# Design review: a minibinder against Brassica replication protein A

The target was the Brassica replication protein A 70 kDa DNA-binding subunit B/D first OB fold domain-containing protein, or possibly one domain of it.

Target sequence: MAISRVFFSDLKTGKCSSVVEARLLRYWEARNVKRGWELMWVDMLLVDVNATMMQATISAHRVPRYQERLTAGAMYSMADFDVARCAQNFRLCDSSLMIRFNESTSFDEIDDRSLRCLRKHSGSVTSRS

Starting binder sequence: ENEPTLKVYDFDPDKGVIFAIIIKKDGGEYDLIMHTYTKEEAEAIKNSPELQQFIIDYFEEQYELHKDDFLQ

Predicted complex (target, then binder):
């Protein structure tokens, strides 16, 4: 029953079956204006507990599985995704990698451990993009 | 030559400002609908040609990554 948990800095290209816990900072949609705003993909910016940012992308045909559950600021457990190289000149963050959701990818909201700590200390979440 | 434009669609307290950059590529027009940006962030993007160009370049890279999934 041991689940292999890793950080974004541990990722390498290829399929990842390990679990990463991350906060969803932002997401956005690409749509085709001239075809009735047909969805083309969804992109996300994520941050793990070590403050490493990672971008992720979901092709349109997979989006309905996740779209109603995307909440900016929420924490997620994610596993079973593909990792690919991200072009240096057009990255949203410092990572040279990006995550691509595949047919097996899990992305499930979990308790916000940082917010629980911040509530106890009366702090607020700081995000950057 | 195709010139991108930035258009603000709406303000929603729960989703932030919804806006788009209209990009012409391969005979079509496309936009990127932004969620979770505050009004202040959206105005900053609107007022920064450099940030707009970065967003356009990013969109074009993502378009190439996904185009085989939607160009049929």
């Amino acid at each position: 029953m041991a689940i292999s948990r890793v950080f974004f800095s541990d990722l390498k290209t290829g399929k990842c079956s390990s679990v990463v816990e991350a906060r969803l900072l932002r997401y956005w949609e690409a749509r085709n204006v001239k075809r009735g705003w047909e969805l083309m993909w969804v992109d996300m910016l994520l941050v793990d507990v070590n403050a490493t940012m990672m971008q992720a992308t979901i092709s349109a045909h997979r989006v309905p599985r996740y779209q109603e559950r995307l909440t900016a600021g929420a924490m997620y457990s994610m596993a079973d995704f593909d990792v690919a190289r991200c072009a240096q000149n057009f990255r949203l963050c410092d990572s040279s990698l990006m995550i691509r959701f595949n047919e097996s990818t899990s992305f499930d909201e979990i308790d916000d451990r940082s917010l629980r700590c911040l509530r106890k200390h009366s702090g607020s979440v700081t995000s950057r993009s | 030559e195709n010139e991108p434009t930035l258009k603000v669609y709406d303000f929603d307290p729960d989703k932030g400002v919804i806006f788009a950059i209209i990009i012409k590529k391969d005979g079509g027009e496309y936009d990127l609908i932004m969620h979770t940006y505050t009004k202040e962030e959206a105005e900053a993007i609107k007022n920064s040609p450099e940030l707009q160009q970065f967003i356009i370049d990013y969109f074009e890279e993502q378009y190439e990554l996904h185009k085989d999934d939607f160009l049929q």

All structures and mutation effects described here were computed predictions, not measurements.

## 1. F54M, D57K and Q72I

With F54M, D57K and Q72I, the complex was predicted to be about as stable as before. In the binder's second helix, Phe54 had rested against target Phe90, Arg91 and Leu92, and Asp57 against Phe90. Met54 only grazed Phe90, and Lys57 only grazed target Asn89. Binder residue 72 made no lasting contact in either form. Thinner coverage of this target loop seemed tolerable, but the starting design remained the parent sequence.

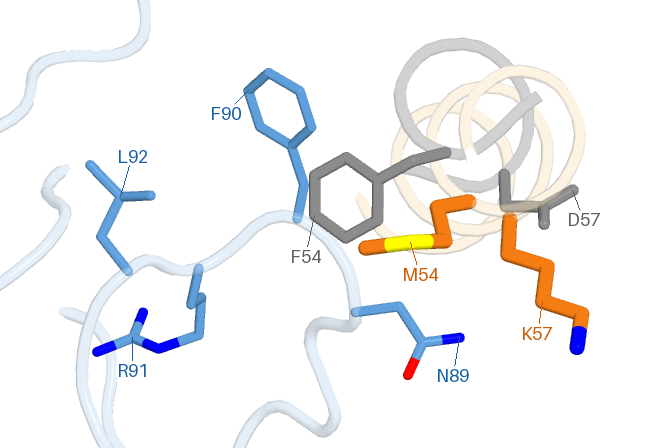
F54M and D57K beside target Asn89, Phe90, Arg91 and Leu92, with old side chains gray, new ones orange and target residues blue. These views use one predicted model apiece and draw its polar contacts as dashes; the discussion ignores those that don't recur across predictions.

## 2. F59N

For F59N, the computed verdict was strongly destabilizing for binding. Binder Phe59, in the second helix, had lain against target Trp41. The variant could not be placed reliably on the target, so its contacts were unknown. A small polar amide was probably a poor substitute for a phenyl ring beside the broad tryptophan surface. Phe59 was retained.

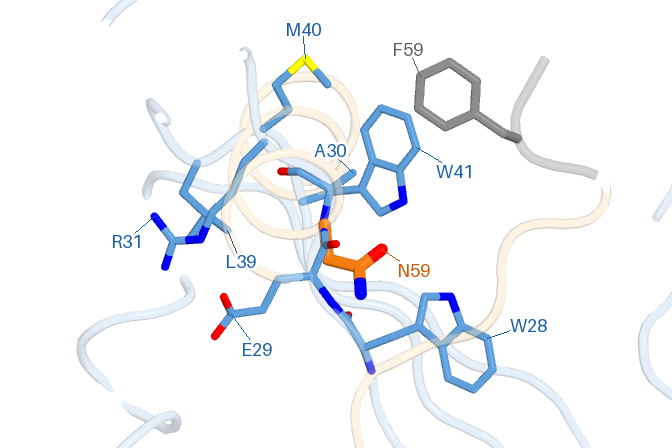
F59N laid onto the parent's pose, near target Trp28, Ala30, Met40 and Trp41.

## 3. F54Y, E61A and Q72S

The variant carrying F54Y, E61A and Q72S was predicted to preserve affinity. Binder Tyr54 still met target Phe90 and Arg91, but reached Asn89 in place of Leu92. Binder Glu61 had touched Phe90 and hydrogen-bonded to the backbone of target Ala87, which the short Ala61 merely brushed. Binder residue 72 stayed free. This side of the second helix again appeared forgiving, and the parent sequence was unchanged.

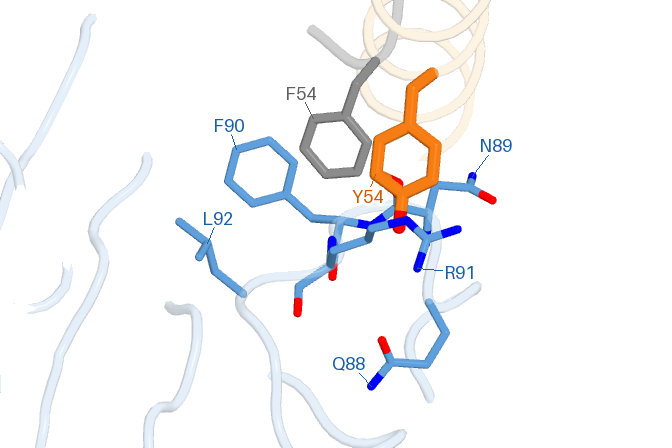
F54Y beside the target loop from Gln88 to Leu92.

## 4. T36G

The T36G variant was predicted to bind far more tightly than the parent sequence. Binder Thr36, in the loop after the third strand, had lightly touched target Arg26 and Tyr27, and Gly36 made similarly faint contact with Leu25, Arg26 and Ala72.

The gains lay farther along the strand: binder Gly27 formed a backbone hydrogen bond to target Lys34, binder Glu29 met target Val33, and binder Asp31 hydrogen-bonded to target Trp37. Binder Tyr9 and Phe54 lost some packing. Removing a branched side chain and freeing the backbone may have let the strand settle against the target. T36G was carried forward.

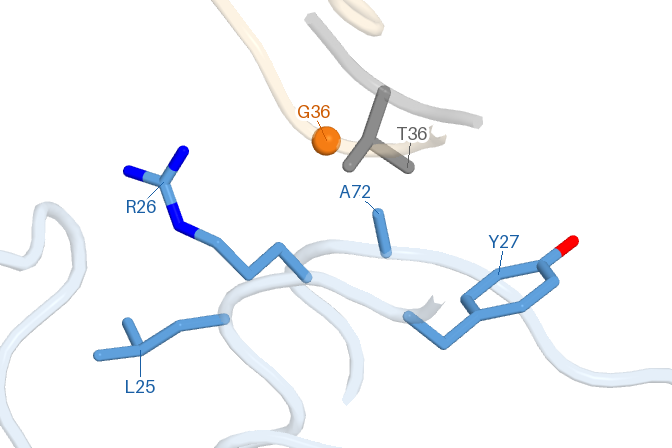
T36G near target Leu25, Arg26, Tyr27 and Ala72.

## 5. L32F and D57E

Once the binder acquired L32F and D57E, the modelled complex was more stable. On the third strand, Phe32 kept the leucine's contacts with target Trp28 and Ala30 and added target Glu29. Binder Glu57 lay against target Phe90, as the aspartate had. Elsewhere, binder Tyr9 gained a hydrogen bond to target Trp37, while binder Tyr58 lost contact with Trp28. The larger ring may have filled the interface better, but neither mutation was tested alone. Both entered the parent sequence.

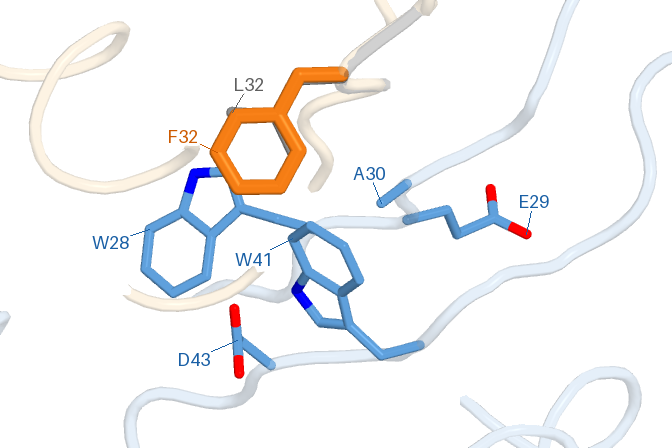
L32F among target Trp28, Glu29, Ala30, Trp41 and Asp43.

## 6. Q62R and D69E

The predicted verdict on Q62R with D69E was destabilizing for binding. In the second helix, Gln62 had hydrogen-bonded to target Asp43 and Gln88. Arg62 formed a salt bridge with Asp43 but gave up Gln88, and neighbouring binder Glu61 lost hydrogen bonds to target Gln88 and Asn89. At binder position 69, a hydrogen bond to target Ser59 gave way to a salt bridge with Arg100. The new charge pairs apparently did not compensate for the disturbed polar network, and both mutations were dropped.

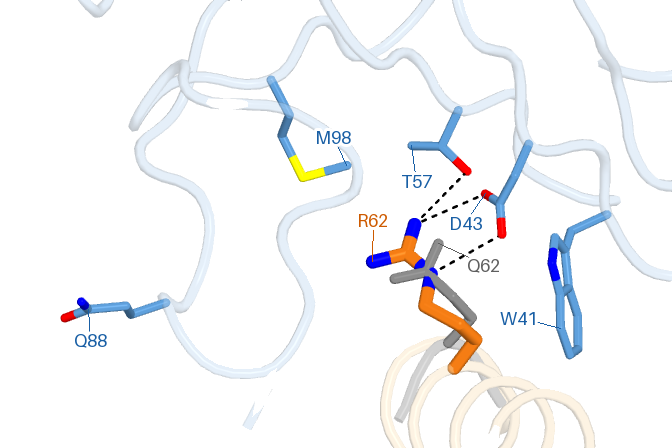
Q62R among target Trp41, Asp43, Thr57, Gln88 and Met98.

## 7. E29L, D31Y and Y58R

The combination of E29L, D31Y and Y58R was modelled as affinity-lowering. Binder Leu29 and Tyr31 preserved the backbone pairing with target Val33 and Arg31, although Tyr31 leaned on target Trp37 where Asp31 had hydrogen-bonded to it. Binder Tyr58 had offered a hydrogen bond to target Asp43 and packed against Phe90 and Leu92. Arg58 still met both hydrophobic residues and formed a salt bridge with Asp43. The cost could not be assigned to one mutation, and none was kept.

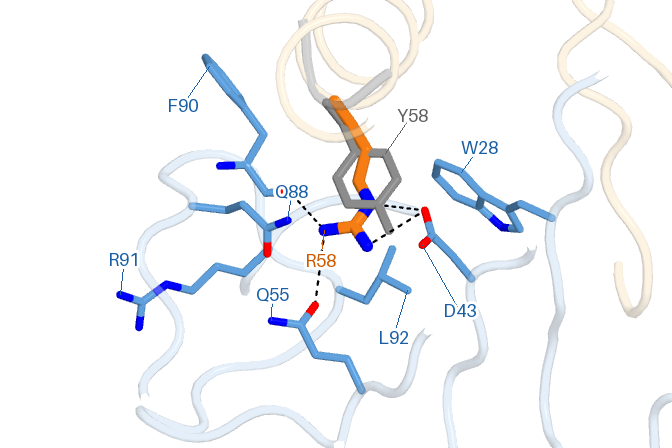
Y58R near target Trp28, Asp43, Phe90 and Leu92.

## 8. F59D, Y63W and H66Y

The F59D, Y63W and H66Y variant was expected to bind far less tightly than the parent sequence. All three original helix residues had contacted target Trp41, with Tyr63 also reaching target Met40 and His66 hydrogen-bonding to target Thr57. No dependable binding arrangement emerged for the variant. Given the F59N result, a carboxylate at position 59 could have been enough, so the two larger rings could not be judged separately. The parent sequence stood.

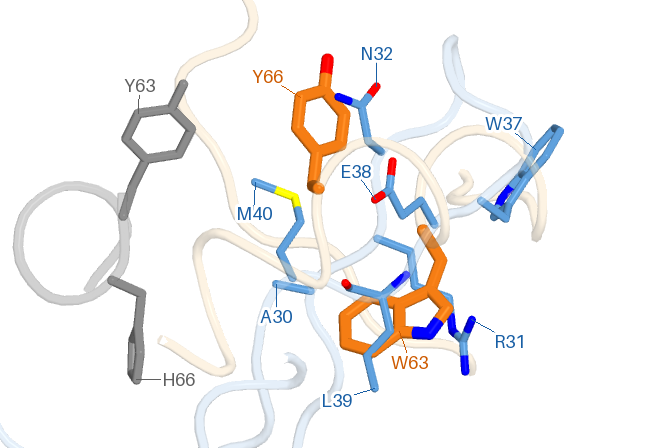
H66Y and Y63W laid onto the parent's pose, near target Ala30, Asn32, Trp37 and Met40.

## 9. G36A

With G36A in the binder, the complex was predicted to be less stable. Ala36 pressed against target Arg26, which glycine had only skimmed. Binder Ile33 also gained packing, and binder Tyr9 exchanged its hydrogen bond to target Trp37 for a packing contact. Both alanine and threonine had now fared worse than glycine, suggesting that this loop needed either very little bulk or a backbone shape that glycine adopts easily. Gly36 stayed.

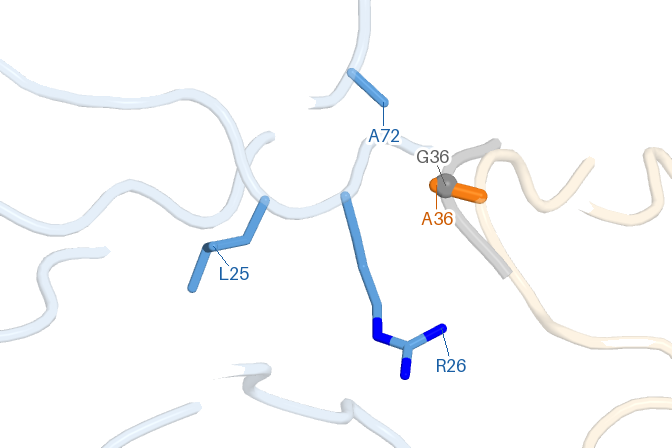
G36A near target Leu25, Arg26 and Ala72.

## 10. L71E

For L71E, the computed verdict was neutral for binding. Neither leucine nor glutamate at this position in the binder's C-terminal tail engaged the target consistently, which probably explained why adding a charge mattered so little. The mutation was not carried forward.

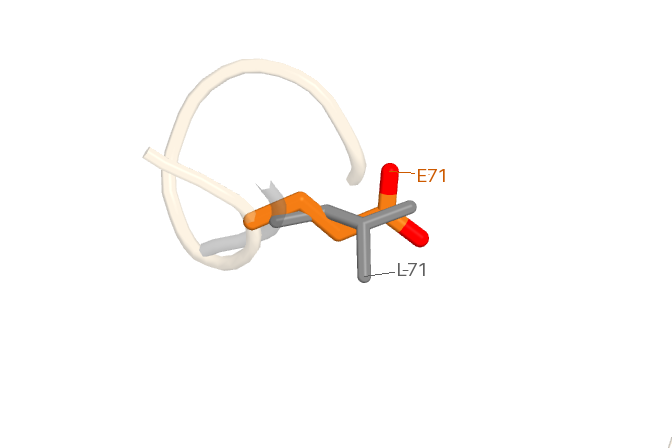
L71E, with no target residue near enough to be drawn.

## 11. F32S

Variant F32S was predicted to lower affinity sharply. Binder Phe32 had covered target Trp28, Glu29 and Ala30, whereas serine scarcely reached the first two. Farther along the strand, binder Gly27 lost its bond to target Lys34, and binder Glu29 its packing against target Val33. New contacts at binder Gly36 and Phe54 did not make up the difference. A sizeable hydrophobic side chain at position 32 probably helped seat the strand, and the serine was discarded.

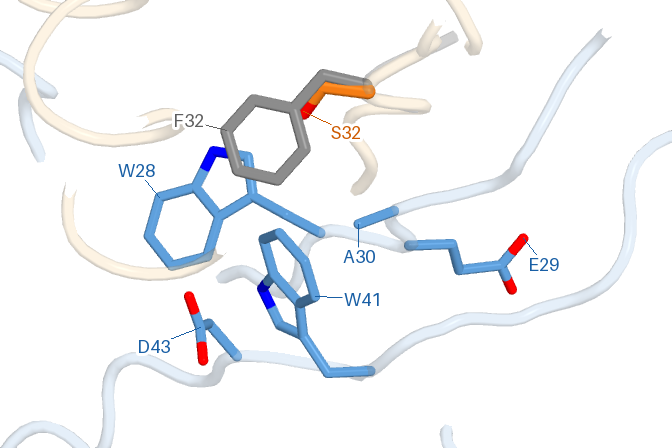
F32S among target Trp28, Glu29, Ala30, Trp41 and Asp43.

## 12. G27D and H35N

The binder with G27D and H35N was predicted to hold the target far less tightly than the parent sequence. Binder His35 had paired its backbone with target Tyr27 and made further hydrogen bonds to Tyr27 and target Glu29. Asn35 paired with that glutamate instead, and the binder shifted, bringing its Asp31 opposite target Val33. Binder Asp27 lost the glycine's bond to target Lys34. The strand appeared to have slipped by two residues, although either mutation might have caused this. Neither was retained.

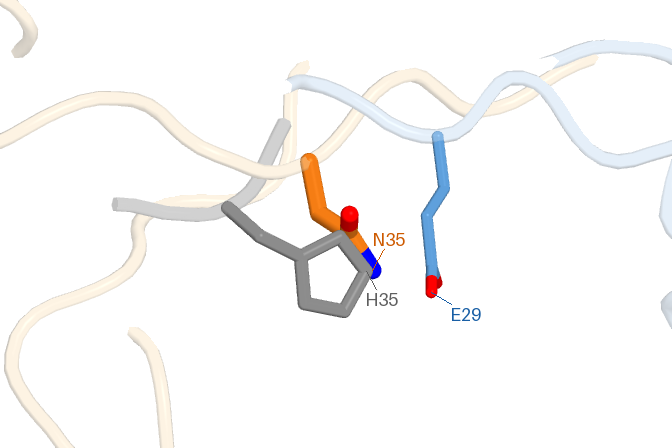
H35N beside target Glu29, with the parent binder laid onto the new pose.

## 13. I33L and Y58R

When the binder took on I33L and Y58R, the modelled complex became less stable. Binder Leu33 reproduced the isoleucine's backbone pairing with target Glu29 and its contact with Arg31. Binder Arg58 again formed a salt bridge with target Asp43 and bonded to the backbone of Phe90, but binder residues 54, 57 and 58 all stopped packing against that phenylalanine. Both Arg58 variants had lost ground, which suggested, without isolating the effect, that tyrosine better suited this partly hydrophobic site. The parent sequence was kept.

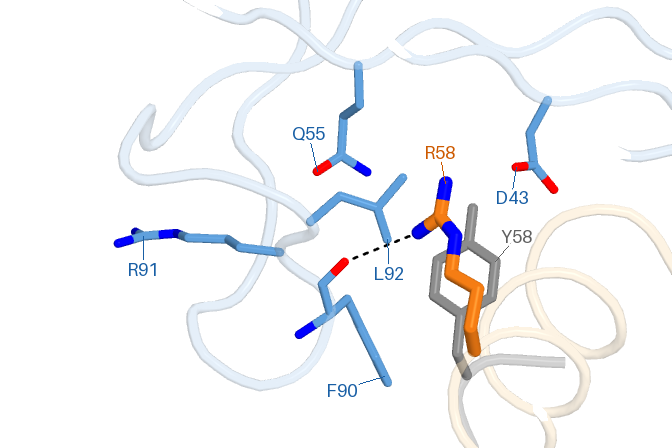
Y58R near target Asp43, Gln55, Phe90, Arg91 and Leu92.

## 14. K7I

The prediction for K7I was destabilizing for binding. Lys7, on the binder's first strand, had only brushed target Trp37, and isoleucine made no persistent contact. Hydrogen bonds disappeared between binder Tyr9 and Trp37, and between binder Glu61 and target Gln88 and Asn89. The faint contact at position 7 did not readily explain these effects. Lys7 remained.

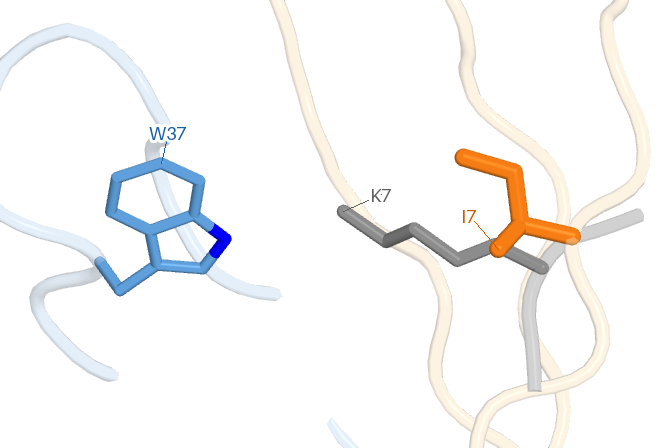
K7I near target Trp37.

## 15. D31I

Variant D31I was computed to be affinity-lowering. Binder Ile31 kept the backbone pairing with target Arg31 and lay against Arg31, Val33 and Trp37, but its side chain could not accept the aspartate's hydrogen bond from Trp37. Binder Tyr9 also lost its bond to that tryptophan, and binder Ile33 its contact with Arg31. A polar residue may have suited this site better than added hydrophobic bulk, consistent with the earlier variant containing D31Y. Asp31 was kept.

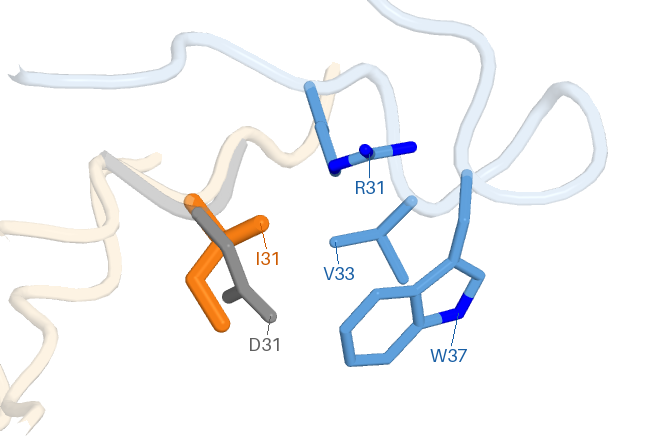
D31I beside target Arg31, Val33 and Trp37.

## 16. Y30V

The Y30V variant was predicted to bind less tightly than the parent sequence. From the third strand, Tyr30 had spanned target Asn32 and Met40. Valine retained Met40 but met Ala30 in place of Asn32, and binder Glu29 lost its packing against target Lys34. Although valine generally favors strands, the tyrosine's reach probably mattered more here, and new packing elsewhere did not compensate. The mutation was dropped.

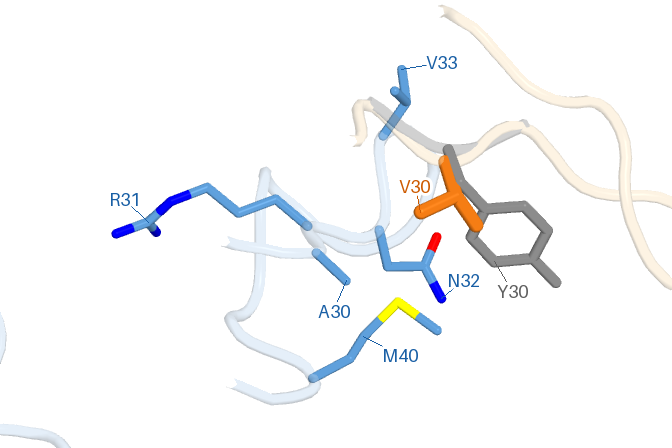
Y30V near target Ala30, Arg31, Asn32, Val33 and Met40.

## 17. V17I, F32L and I33K

With V17I, F32L and I33K, the complex was predicted to be more stable. Binder residue 17, on the second strand, had no regular target contact before or after. The restored Leu32 packed only against target Ala30. Binder Lys33 preserved the backbone pairing with target Glu29 but brought a positive charge close to target Arg31.

Elsewhere, binder Gly36 gained a backbone hydrogen bond to target Arg26 and binder Phe59 reached target Met40, while binder Tyr9 and Asp31 lost their hydrogen bonds to target Trp37. These mixed changes did not clearly explain the gain, and no single mutation could be credited. All three passed into the parent sequence.

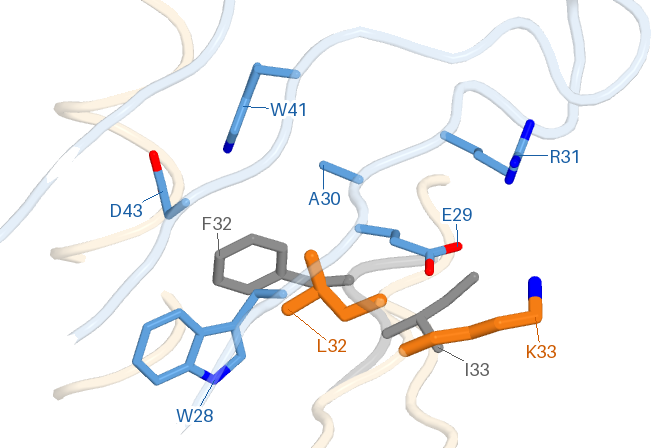
I33K and F32L beside target Trp28, Glu29, Ala30 and Arg31.

## 18. I21A, D31Q and E41Q

For I21A, D31Q and E41Q together, the computed verdict was neutral for binding. Binder Ala21 gave up a marginal contact with target Val33, and binder Gln31 maintained the contacts with target Arg31 and Trp37. In the first helix, Gln41 lost the glutamate's salt bridge to target Arg26. Meanwhile, binder Lys33 no longer sat close to Arg31, and binder Asp69 moved from target Ser59 to Ala60 and His61. The salt bridge was either dispensable or offset by other changes. The parent sequence was unchanged.

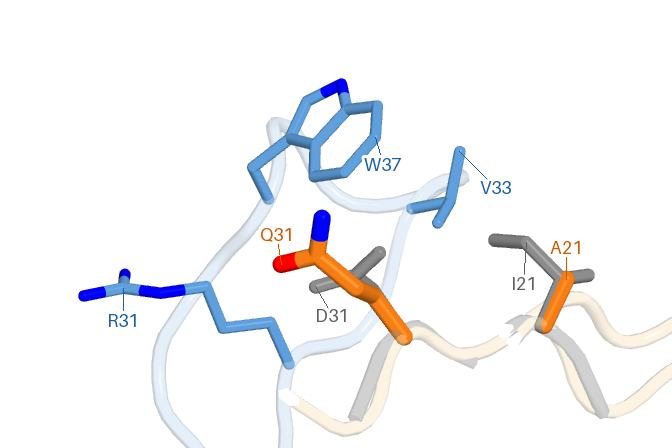
D31Q and I21A near target Arg31, Val33 and Trp37.

## The resulting design and what the target favored

The best design was variant 17, which differed from the start by V17I, I33K, T36G and D57E. It was predicted to bind far better than the starting design, with a confidently modelled interface.

Final binder sequence: ENEPTLKVYDFDPDKGIIFAIIIKKDGGEYDLKMHGYTKEEAEAIKNSPELQQFIIEYFEEQYELHKDDFLQ

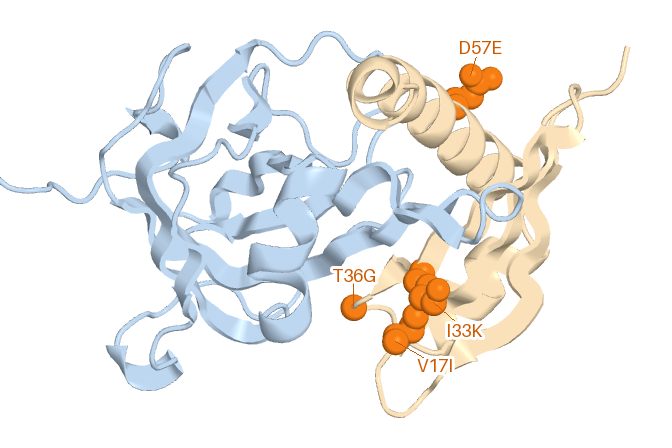
The final complex, with the target pale blue, the binder pale orange and side chains that differ from the start as orange spheres.

The predictions favored a binder strand whose residues 29, 31, 33 and 35 paired through the backbone with target Val33, Arg31, Glu29 and Tyr27, respectively. Glycine at binder position 36 gave the only gain traced to a single mutation. Along the strand, the preferred side chains were tyrosine at 30, a polar residue such as aspartate or glutamine at 31, and leucine or phenylalanine at 32. Keeping Gly27 and His35 was the safer course for preserving the pairing, and Lys7 was preferred to isoleucine for unclear reasons.

On the second helix, the favored designs gathered Phe59, Tyr63, His66 and Phe70 around target Trp41, with Tyr58 and Gln62 hydrogen-bonding to target Asp43. Of these binder residues, only Phe59 was tested alone. Positions 54, 57 and 61 and the tail tolerated the substitutions tried.

The predictions argued against even a small side chain at 36, small polar residues at 32 or 59, and hydrophobic bulk at 31. Variants with arginine at 58 or 62 also fell behind despite forming salt bridges, so neutral hydrogen-bonding partners appeared the better match for target Asp43.